Q: The target is a bacterial nucleotidyltransferase domain-containing protein: MISDDIREELINGLREILSEKLDSIILYGSFARGDATSESDVDIALIINTSLNDDMRNAFLHWNALMDLKYEKVFSIVDIEREQIDKWGSVLPFYKNVKNEGIVLWKAA

The starting nanobody is: EVQLVESGGGVVQPGGSLRLSCAASGFTVSDEWLYWYRQAAGIERELIASIGDKNYAFYVKSVKGRFTISRDNSENTMYLQMNSLRAEDTGLYYCAKVDVYFDPSRYRLRPTKTYWGQGTLVTVSS

The two are predicted to dock like this:
């Protein structure tokens, strides 16, 4: 499980950068399963309503680098369009894993 | 040579305002992501504000709505306008530049070097 400080900073930063395009933030992988080690990446899936423009993408990449630096971890964050996970979520192994083992950190109302 | 020089710190009463400056040399402010950090006594530096190459500005919760980051490209200078100052805002304030490179194999930016100014002291006390 990730610390409350990391959880809060992920939510606040991603919501500030992505605003209304962000549908949900999902923790998956070893931290969601409970078998993470000190060397494990923090695996995050973002469900987005529409694709990010170049400016948002750039802001996200710079923010991600600062998170890595601050916490001395790799935050492996991928964005998935809602339409794609709705369509392929029961079929493709990656999307299936996110849906089945993911812990929702934040969801838009 | 990259240099950052902060100024504008001082002593102010609660509710007061200060404007910090970060004069840059060795690079063009308009092309960079730049940051303000602060360090209270006995704790690690914390990021408080950032400004991107298209003037996207981001703030941590504790300062959002009270602080405004900006830049003046003609003066090659970044600013932090601090309003409604509180005792917990007391500390050393640093501007920073973080060099990154794009890693195409992982589609992410990797930080390589952080450049810091010397810091400017802000004291909020009655």
């Amino acid at each position: 499980m990730i610390s409350d400080d990391i959880r809060e900073e992920l939510i606040n930063g991603l919501r500030e950068i992505l605003s209304e395009k962000l549908d949900s933030i999902i923790l998956y992988g070893s931290f969601a399963r409970g078998d993470a080690t000190s060397e494990s990446d923090v695996d995050i899936a973002l469900i987005i309503n529409t694709s990010l423009n170049d400016d948002m993408r750039n802001a996200f990449l710079h923010w991600n680098a600062l998170m890595d630096l601050k916490y001395e971890k790799v935050f492996s964050i991928v964005d998935i369009e809602r339409e794609q996970i709705d369509k392929w979520g029961s079929v493709l192994p990656f999307y299936k894993n996110v849906k089945n083992e993911g812990i929702v950190l934040w969801k838009a109302a | 040579e990259v240099q950052l020089v902060e100024s504008g710190g001082g002593v102010v009463q609660p509710g007061g305002s200060l404007r910090l400056s970060c004069a840059a040399s060795g690079f063009t402010v308009s092309d960079e992501w730049l940051y303000w950090y602060r360090q209270a006594a006995g704790i690690e530096r914390e990021l408080i504000a950032s400004i991107g190459d298209k003037n996207y500005a981001f703030y941590v919760k504790s300062v959002k709505g009270r602080f405004t980051i900006s830049r003046d490209n003609s003066e090659n200078t970044m600013y932090l306008q601090m309003n409604s100052l509180r005792a917990e805002d007391t500390g050393l304030y640093y501007c920073a530049k973080v060099d990154v490179y794009f890693d195409p194999s992982r589609y992410r930016l990797r930080p390589t070097k952080t450049y810091w100014g010397q810091g400017t002291l802000v004291t909020v006390s009655s």

A: Every structure and outcome here is predicted, and none is measured.

Q: With each chain numbered sequentially, is the binder mutation Leu109 to Asn an upgrade or a downgrade for binding?

A: A large predicted downgrade. In the parent, meaning the best design so far, this CDR3 leucine rests against Leu61 and His62 on a target helix. With asparagine, no reliable pose emerges, perhaps because a polar amide replaces a nonpolar surface poorly.

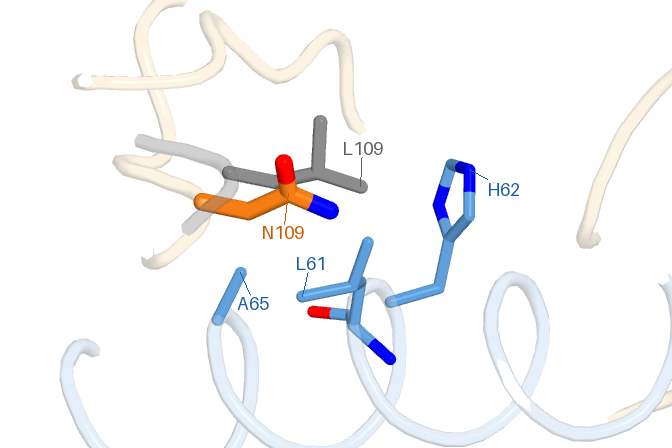
Leu109 to Asn, with the old side chain gray, the new one orange, and target Leu61, His62 and Ala65 blue. These views use one predicted model apiece and draw its polar contacts as dashes; the text counts only contacts that most of the models share.

Q: How would binding shift if the binder took on Leu109 to Ser?

A: It would likely weaken sharply. The binder again cannot be placed with confidence. Serine is small and polar, so it probably cannot fill leucine's space against target Leu61 and His62.

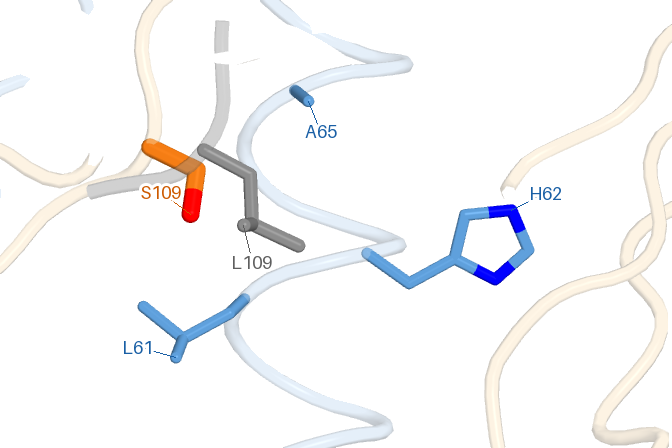
Leu109 to Ser, beside target Leu61, His62 and Ala65.

Q: Does Leu109 to Ile give stronger binding than the parent's?

A: No, predicted binding weakens greatly, and the pose is uncertain. Isoleucine matches leucine in size and is also nonpolar, but branches nearer the backbone. That suggests the target's Leu61 and His62 patch is selective about shape.

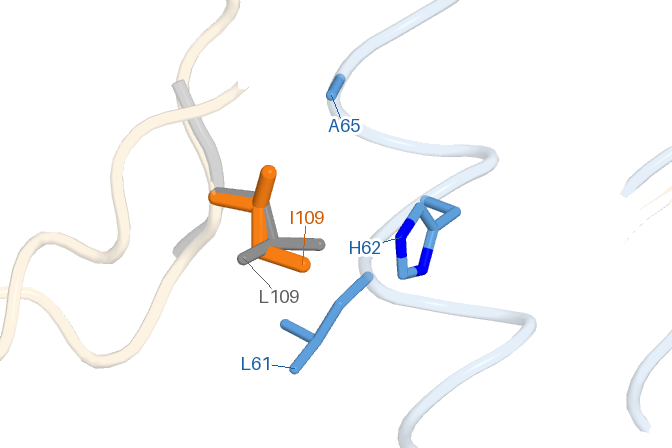
Leu109 to Ile, near target Leu61, His62 and Ala65.

Q: Is Arg108 to Lys an upgrade or a downgrade?

A: A predicted upgrade, and it becomes the parent. This CDR3 arginine forms a salt bridge with target Asp68 and a hydrogen bond to the backbone of target Phe75. Lysine keeps the bridge, loses the hydrogen bond and leans on target Val74. Binder Phe58 also trades target Ala59 for Trp63. The slimmer cation may fit better between helix and strand.

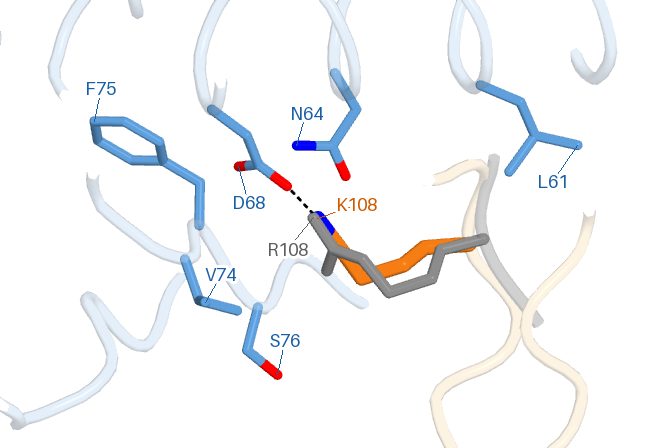
Arg108 to Lys, with target residues including Asp68, Val74 and Phe75.

Q: How would binding shift with Pro111 to Leu?

A: It would likely become much weaker. This CDR3 proline sits against Ala65 and Leu69 on the target helix, whereas the leucine variant has no dependable pose. Both residues are nonpolar, so proline's compact ring or backbone restraint may be what matters.

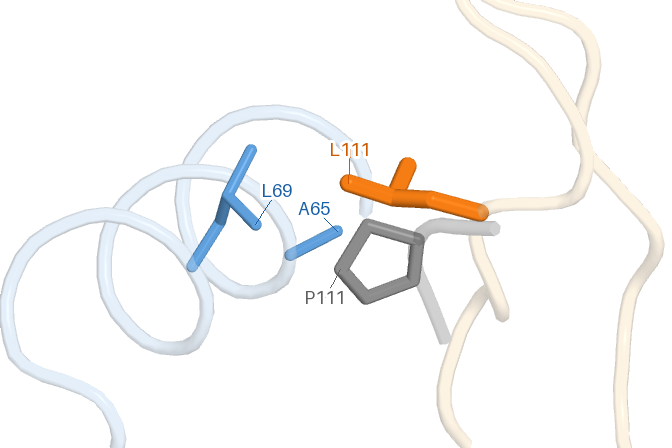
Pro111 to Leu, beside target Ala65 and Leu69.

Q: Does Leu109 to Arg strengthen binding over the parent?

A: No, modelled binding falls steeply, with no trustworthy placement of the binder. A long, charged side chain probably suits target Leu61 and His62 poorly compared with leucine.

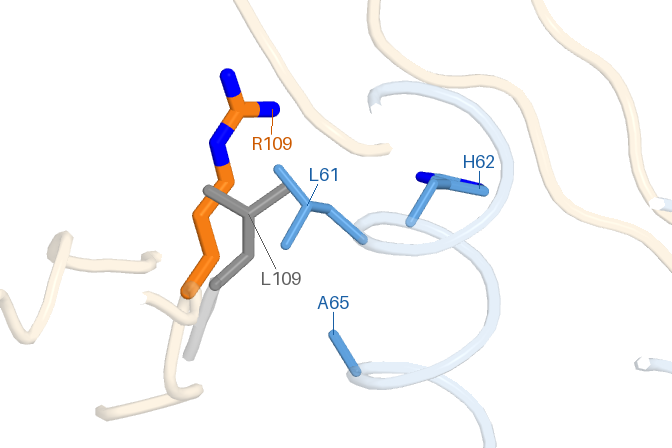
Leu109 to Arg, with target Leu61, His62 and Ala65.

Q: Is Pro111 to Met an upgrade or a downgrade?

A: A large computed downgrade. Methionine still meets target Ala65 but exchanges Leu69 for Leu66. Binder Leu47 and Val98 lose their hold on that same Leu66, and binder Lys108 leaves target Val74. The longer chain seems to disturb the packing around it.

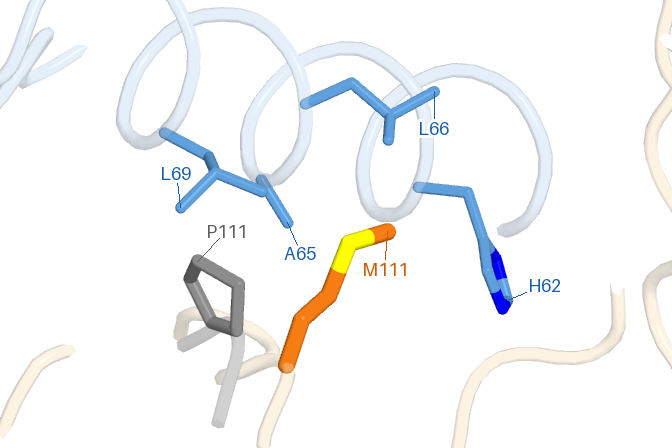
Pro111 to Met, near target His62, Ala65, Leu66 and Leu69.

Q: What would Pro104 to Ser do to binding?

A: It is predicted to strengthen it, and this variant becomes the parent. Neither residue at this CDR3 position touches the target consistently. Nearby, binder Arg110 gains a salt bridge to target Asp68 and binder Pro111 settles against that aspartate, while binder Lys108 loses target Val74. Removing proline's restraint may let the loop sit more favorably.

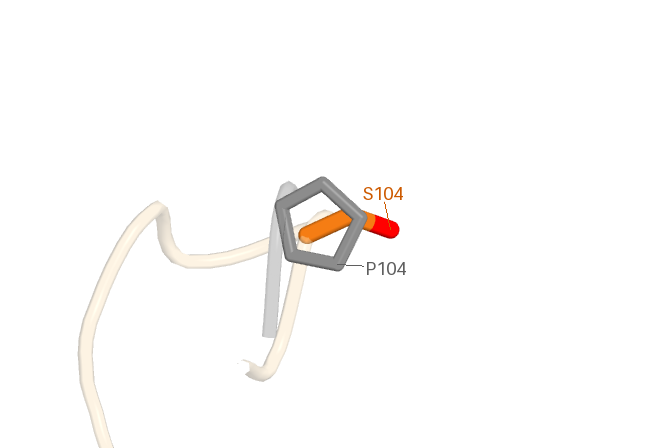
Pro104 to Ser, with no target residue close enough to draw.

Q: Does Arg106 to Ala bring stronger binding than the parent's?

A: No, predicted binding weakens. In the parent, this CDR3 arginine pairs with Asp41 in a target loop and lies against target Val74. Alanine keeps neither contact, and binder Arg110 and Pro111 lose target Asp68. Binder Lys108 gains hydrogen bonds to target Asn64 and the Phe75 backbone, apparently too little to compensate.

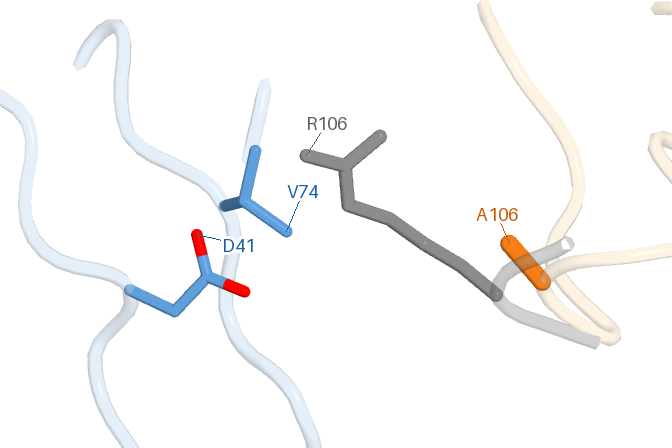
Arg106 to Ala, beside target Asp41 and Val74.

Q: Is Leu109 to Met an upgrade or a downgrade?

A: A large downgrade in the predictions. Leucine's packing against target Leu61 and His62 gives way to glancing contact with Leu61, Ala65 and Asp68. A flexible, unbranched chain seems unable to reproduce the fit.

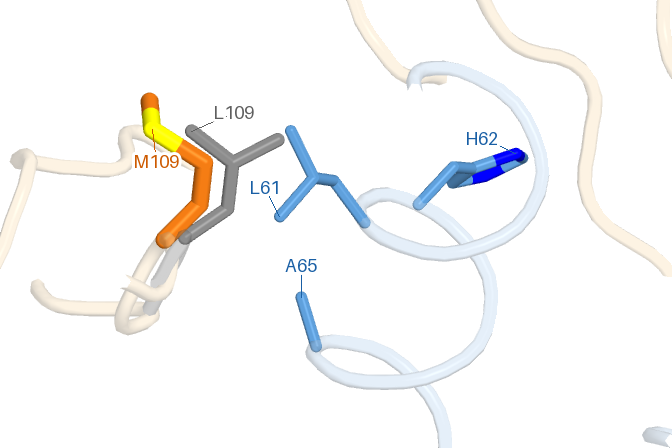
Leu109 to Met, near target Leu61, His62 and Ala65.

Q: How would binding shift with Arg110 to Lys?

A: It would probably not shift, so the parent stays. This CDR3 position loses its salt bridge to target Asp68, which binder Pro111 also stops touching. Binder Lys108 gains hydrogen bonds to target Asn64 and the Phe75 backbone. These may offset the loss, or the bridge may contribute little.

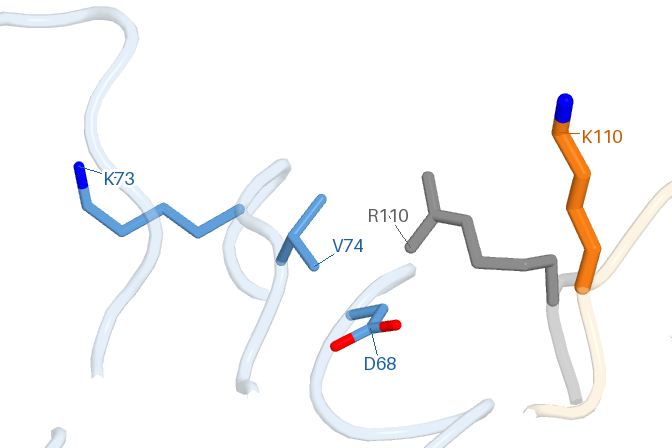
Arg110 to Lys, with target Asp68, Lys73 and Val74.

Q: Does Tyr56 to His improve on the parent's binding?

A: No, binding is expected to weaken. The parent's CDR2 tyrosine rests on target Ala59, while histidine only grazes target Asp55. The smaller, more polar ring probably covers the helix less well, even though binder Trp33 and Lys108 pick up target Asn58 and Val74, respectively.

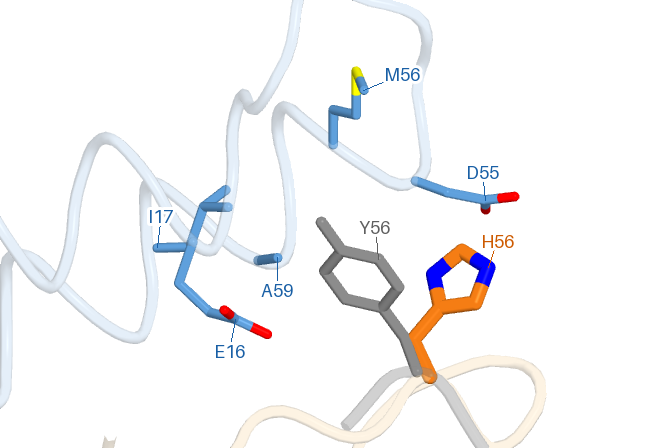
Tyr56 to His, with target residues including Asp55 and Ala59.

Q: Is Leu109 to Trp an upgrade or a downgrade?

A: A large predicted downgrade. Tryptophan keeps target Leu61 but loses His62, and the binder moves, perhaps to accommodate the bulk. Binder Trp33 swaps target Ala59 for Leu61 and Ala65, binder Tyr35 reaches target Leu69, and binder Phe58 and Lys64 stop packing against target Glu16.

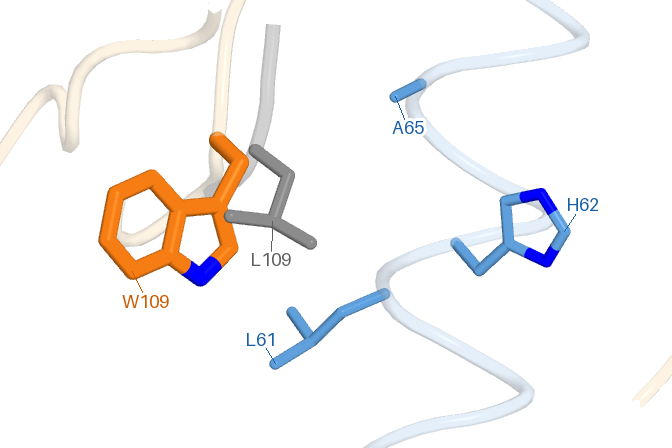
Leu109 to Trp, beside target Leu61, His62 and Ala65.

Q: How would binding respond to Pro111 to Gln?

A: It would likely weaken severely. The parent's proline nestles against target Ala65, Asp68 and Leu69, but glutamine yields no convincing pose. As with leucine and methionine, losing the compact, rigid ring is a plausible cause.

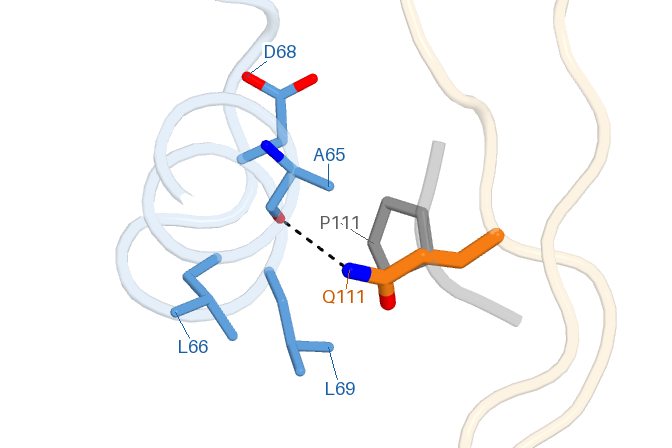
Pro111 to Gln, near target Ala65, Leu66, Asp68 and Leu69.

Q: Does Tyr59 to His bring about stronger binding?

A: No, computed binding roughly matches the parent's, and tyrosine stays. Either ring at this CDR2 position only brushes target Glu16, which may explain the tolerance.

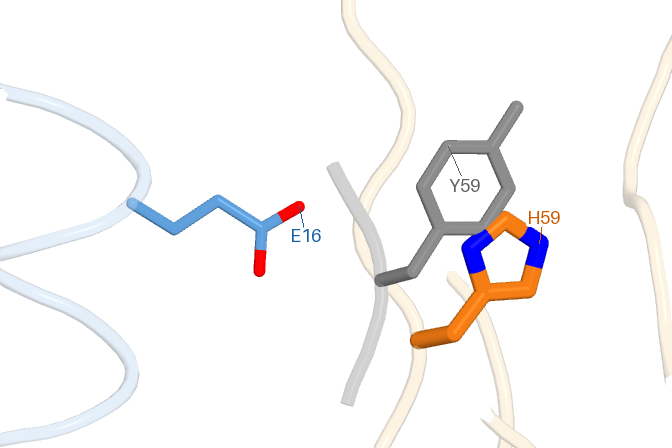
Tyr59 to His, beside target Glu16.

Q: Is Tyr35 to Phe an upgrade or a downgrade?

A: A large modelled downgrade. This CDR1 tyrosine lies against target Leu66, and phenylalanine touches both Leu66 and Leu69 in an altered pose. Binder Phe58 moves from target Glu16 to Leu66, and binder Tyr107 gains target Arg57. Binder Trp33 loses target Ala59, and binder Asp53 its hydrogen bond to target Asn58. The contacts don't explain why removing one hydroxyl changes so much.

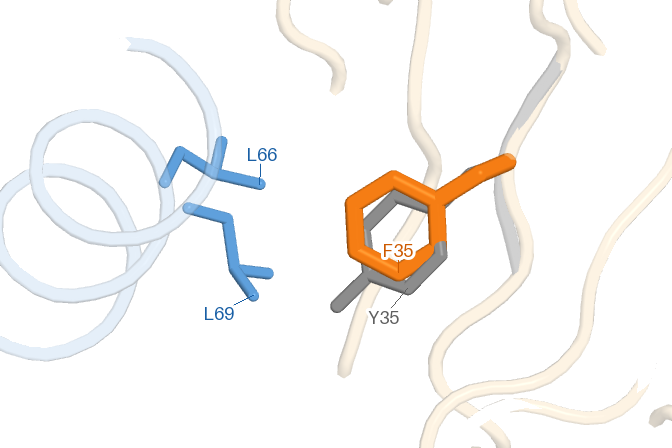
Tyr35 to Phe, with the old binder laid onto the new pose, beside target Leu66 and Leu69.

Q: How would binding shift if the binder took on Arg110 to Phe?

A: It is predicted to strengthen, and the mutation is kept. The salt bridge to target Asp68 gives way to packing against Val74 on a target strand. Binder Tyr107 gains target Arg57, while binder Lys64 loses its packing against target Glu16 but keeps their salt bridge. Covering a nonpolar valine may be worth more than a second charge pair with Asp68, which binder Lys108 already engages.

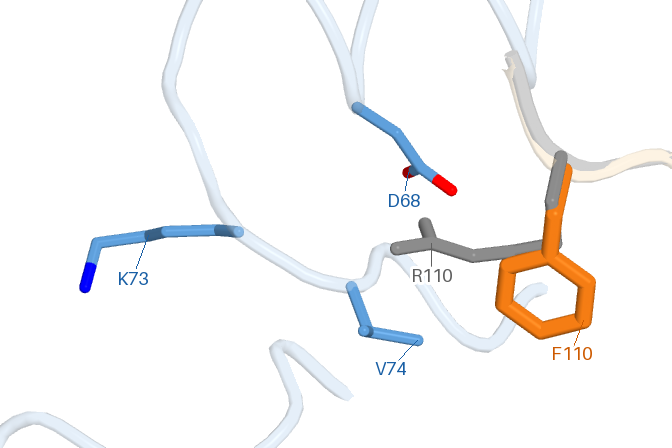
Arg110 to Phe, with target Asp68, Lys73 and Val74.

Q: Which design is best overall?

A: The one combining Pro104 to Ser, Arg108 to Lys and Arg110 to Phe. Its predicted binding is far better than the starting design's, and its interface is modelled with confidence.

Its sequence is: EVQLVESGGGVVQPGGSLRLSCAASGFTVSDEWLYWYRQAAGIERELIASIGDKNYAFYVKSVKGRFTISRDNSENTMYLQMNSLRAEDTGLYYCAKVDVYFDSSRYKLFPTKTYWGQGTLVTVSS

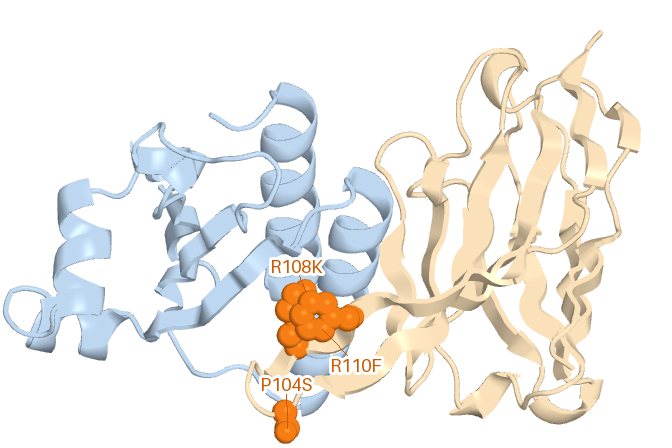
The whole final complex, with the target pale blue, the binder pale orange, and side chains that differ from the start as orange spheres.

Q: What does this target want from a binder?

A: The predictions favor closely fitted packing along the target's helical face. That means binder Leu109 against target Leu61 and His62, and binder Pro111 against target Ala65, Asp68 and Leu69. They also prefer tyrosine at binder positions 35 and 56, over target Leu66 and Ala59. Binder Trp33, Leu47, Phe58 and Val98 add packing, and Asp53, Lys54 and Lys64 add polar contacts, though no trial varies them.

Elsewhere in CDR3, they favor Arg106 and Lys108 as positive partners for target Asp41 and Asp68, a phenyl ring at binder position 110 over target Val74, and serine over proline at binder position 104.

They argue against trimming binder Arg106 to alanine or swapping Tyr56 for histidine, and most strongly against replacing Leu109, Pro111 or Tyr35. Even changes as conservative as Leu109 to Ile and Tyr35 to Phe carry a large predicted cost.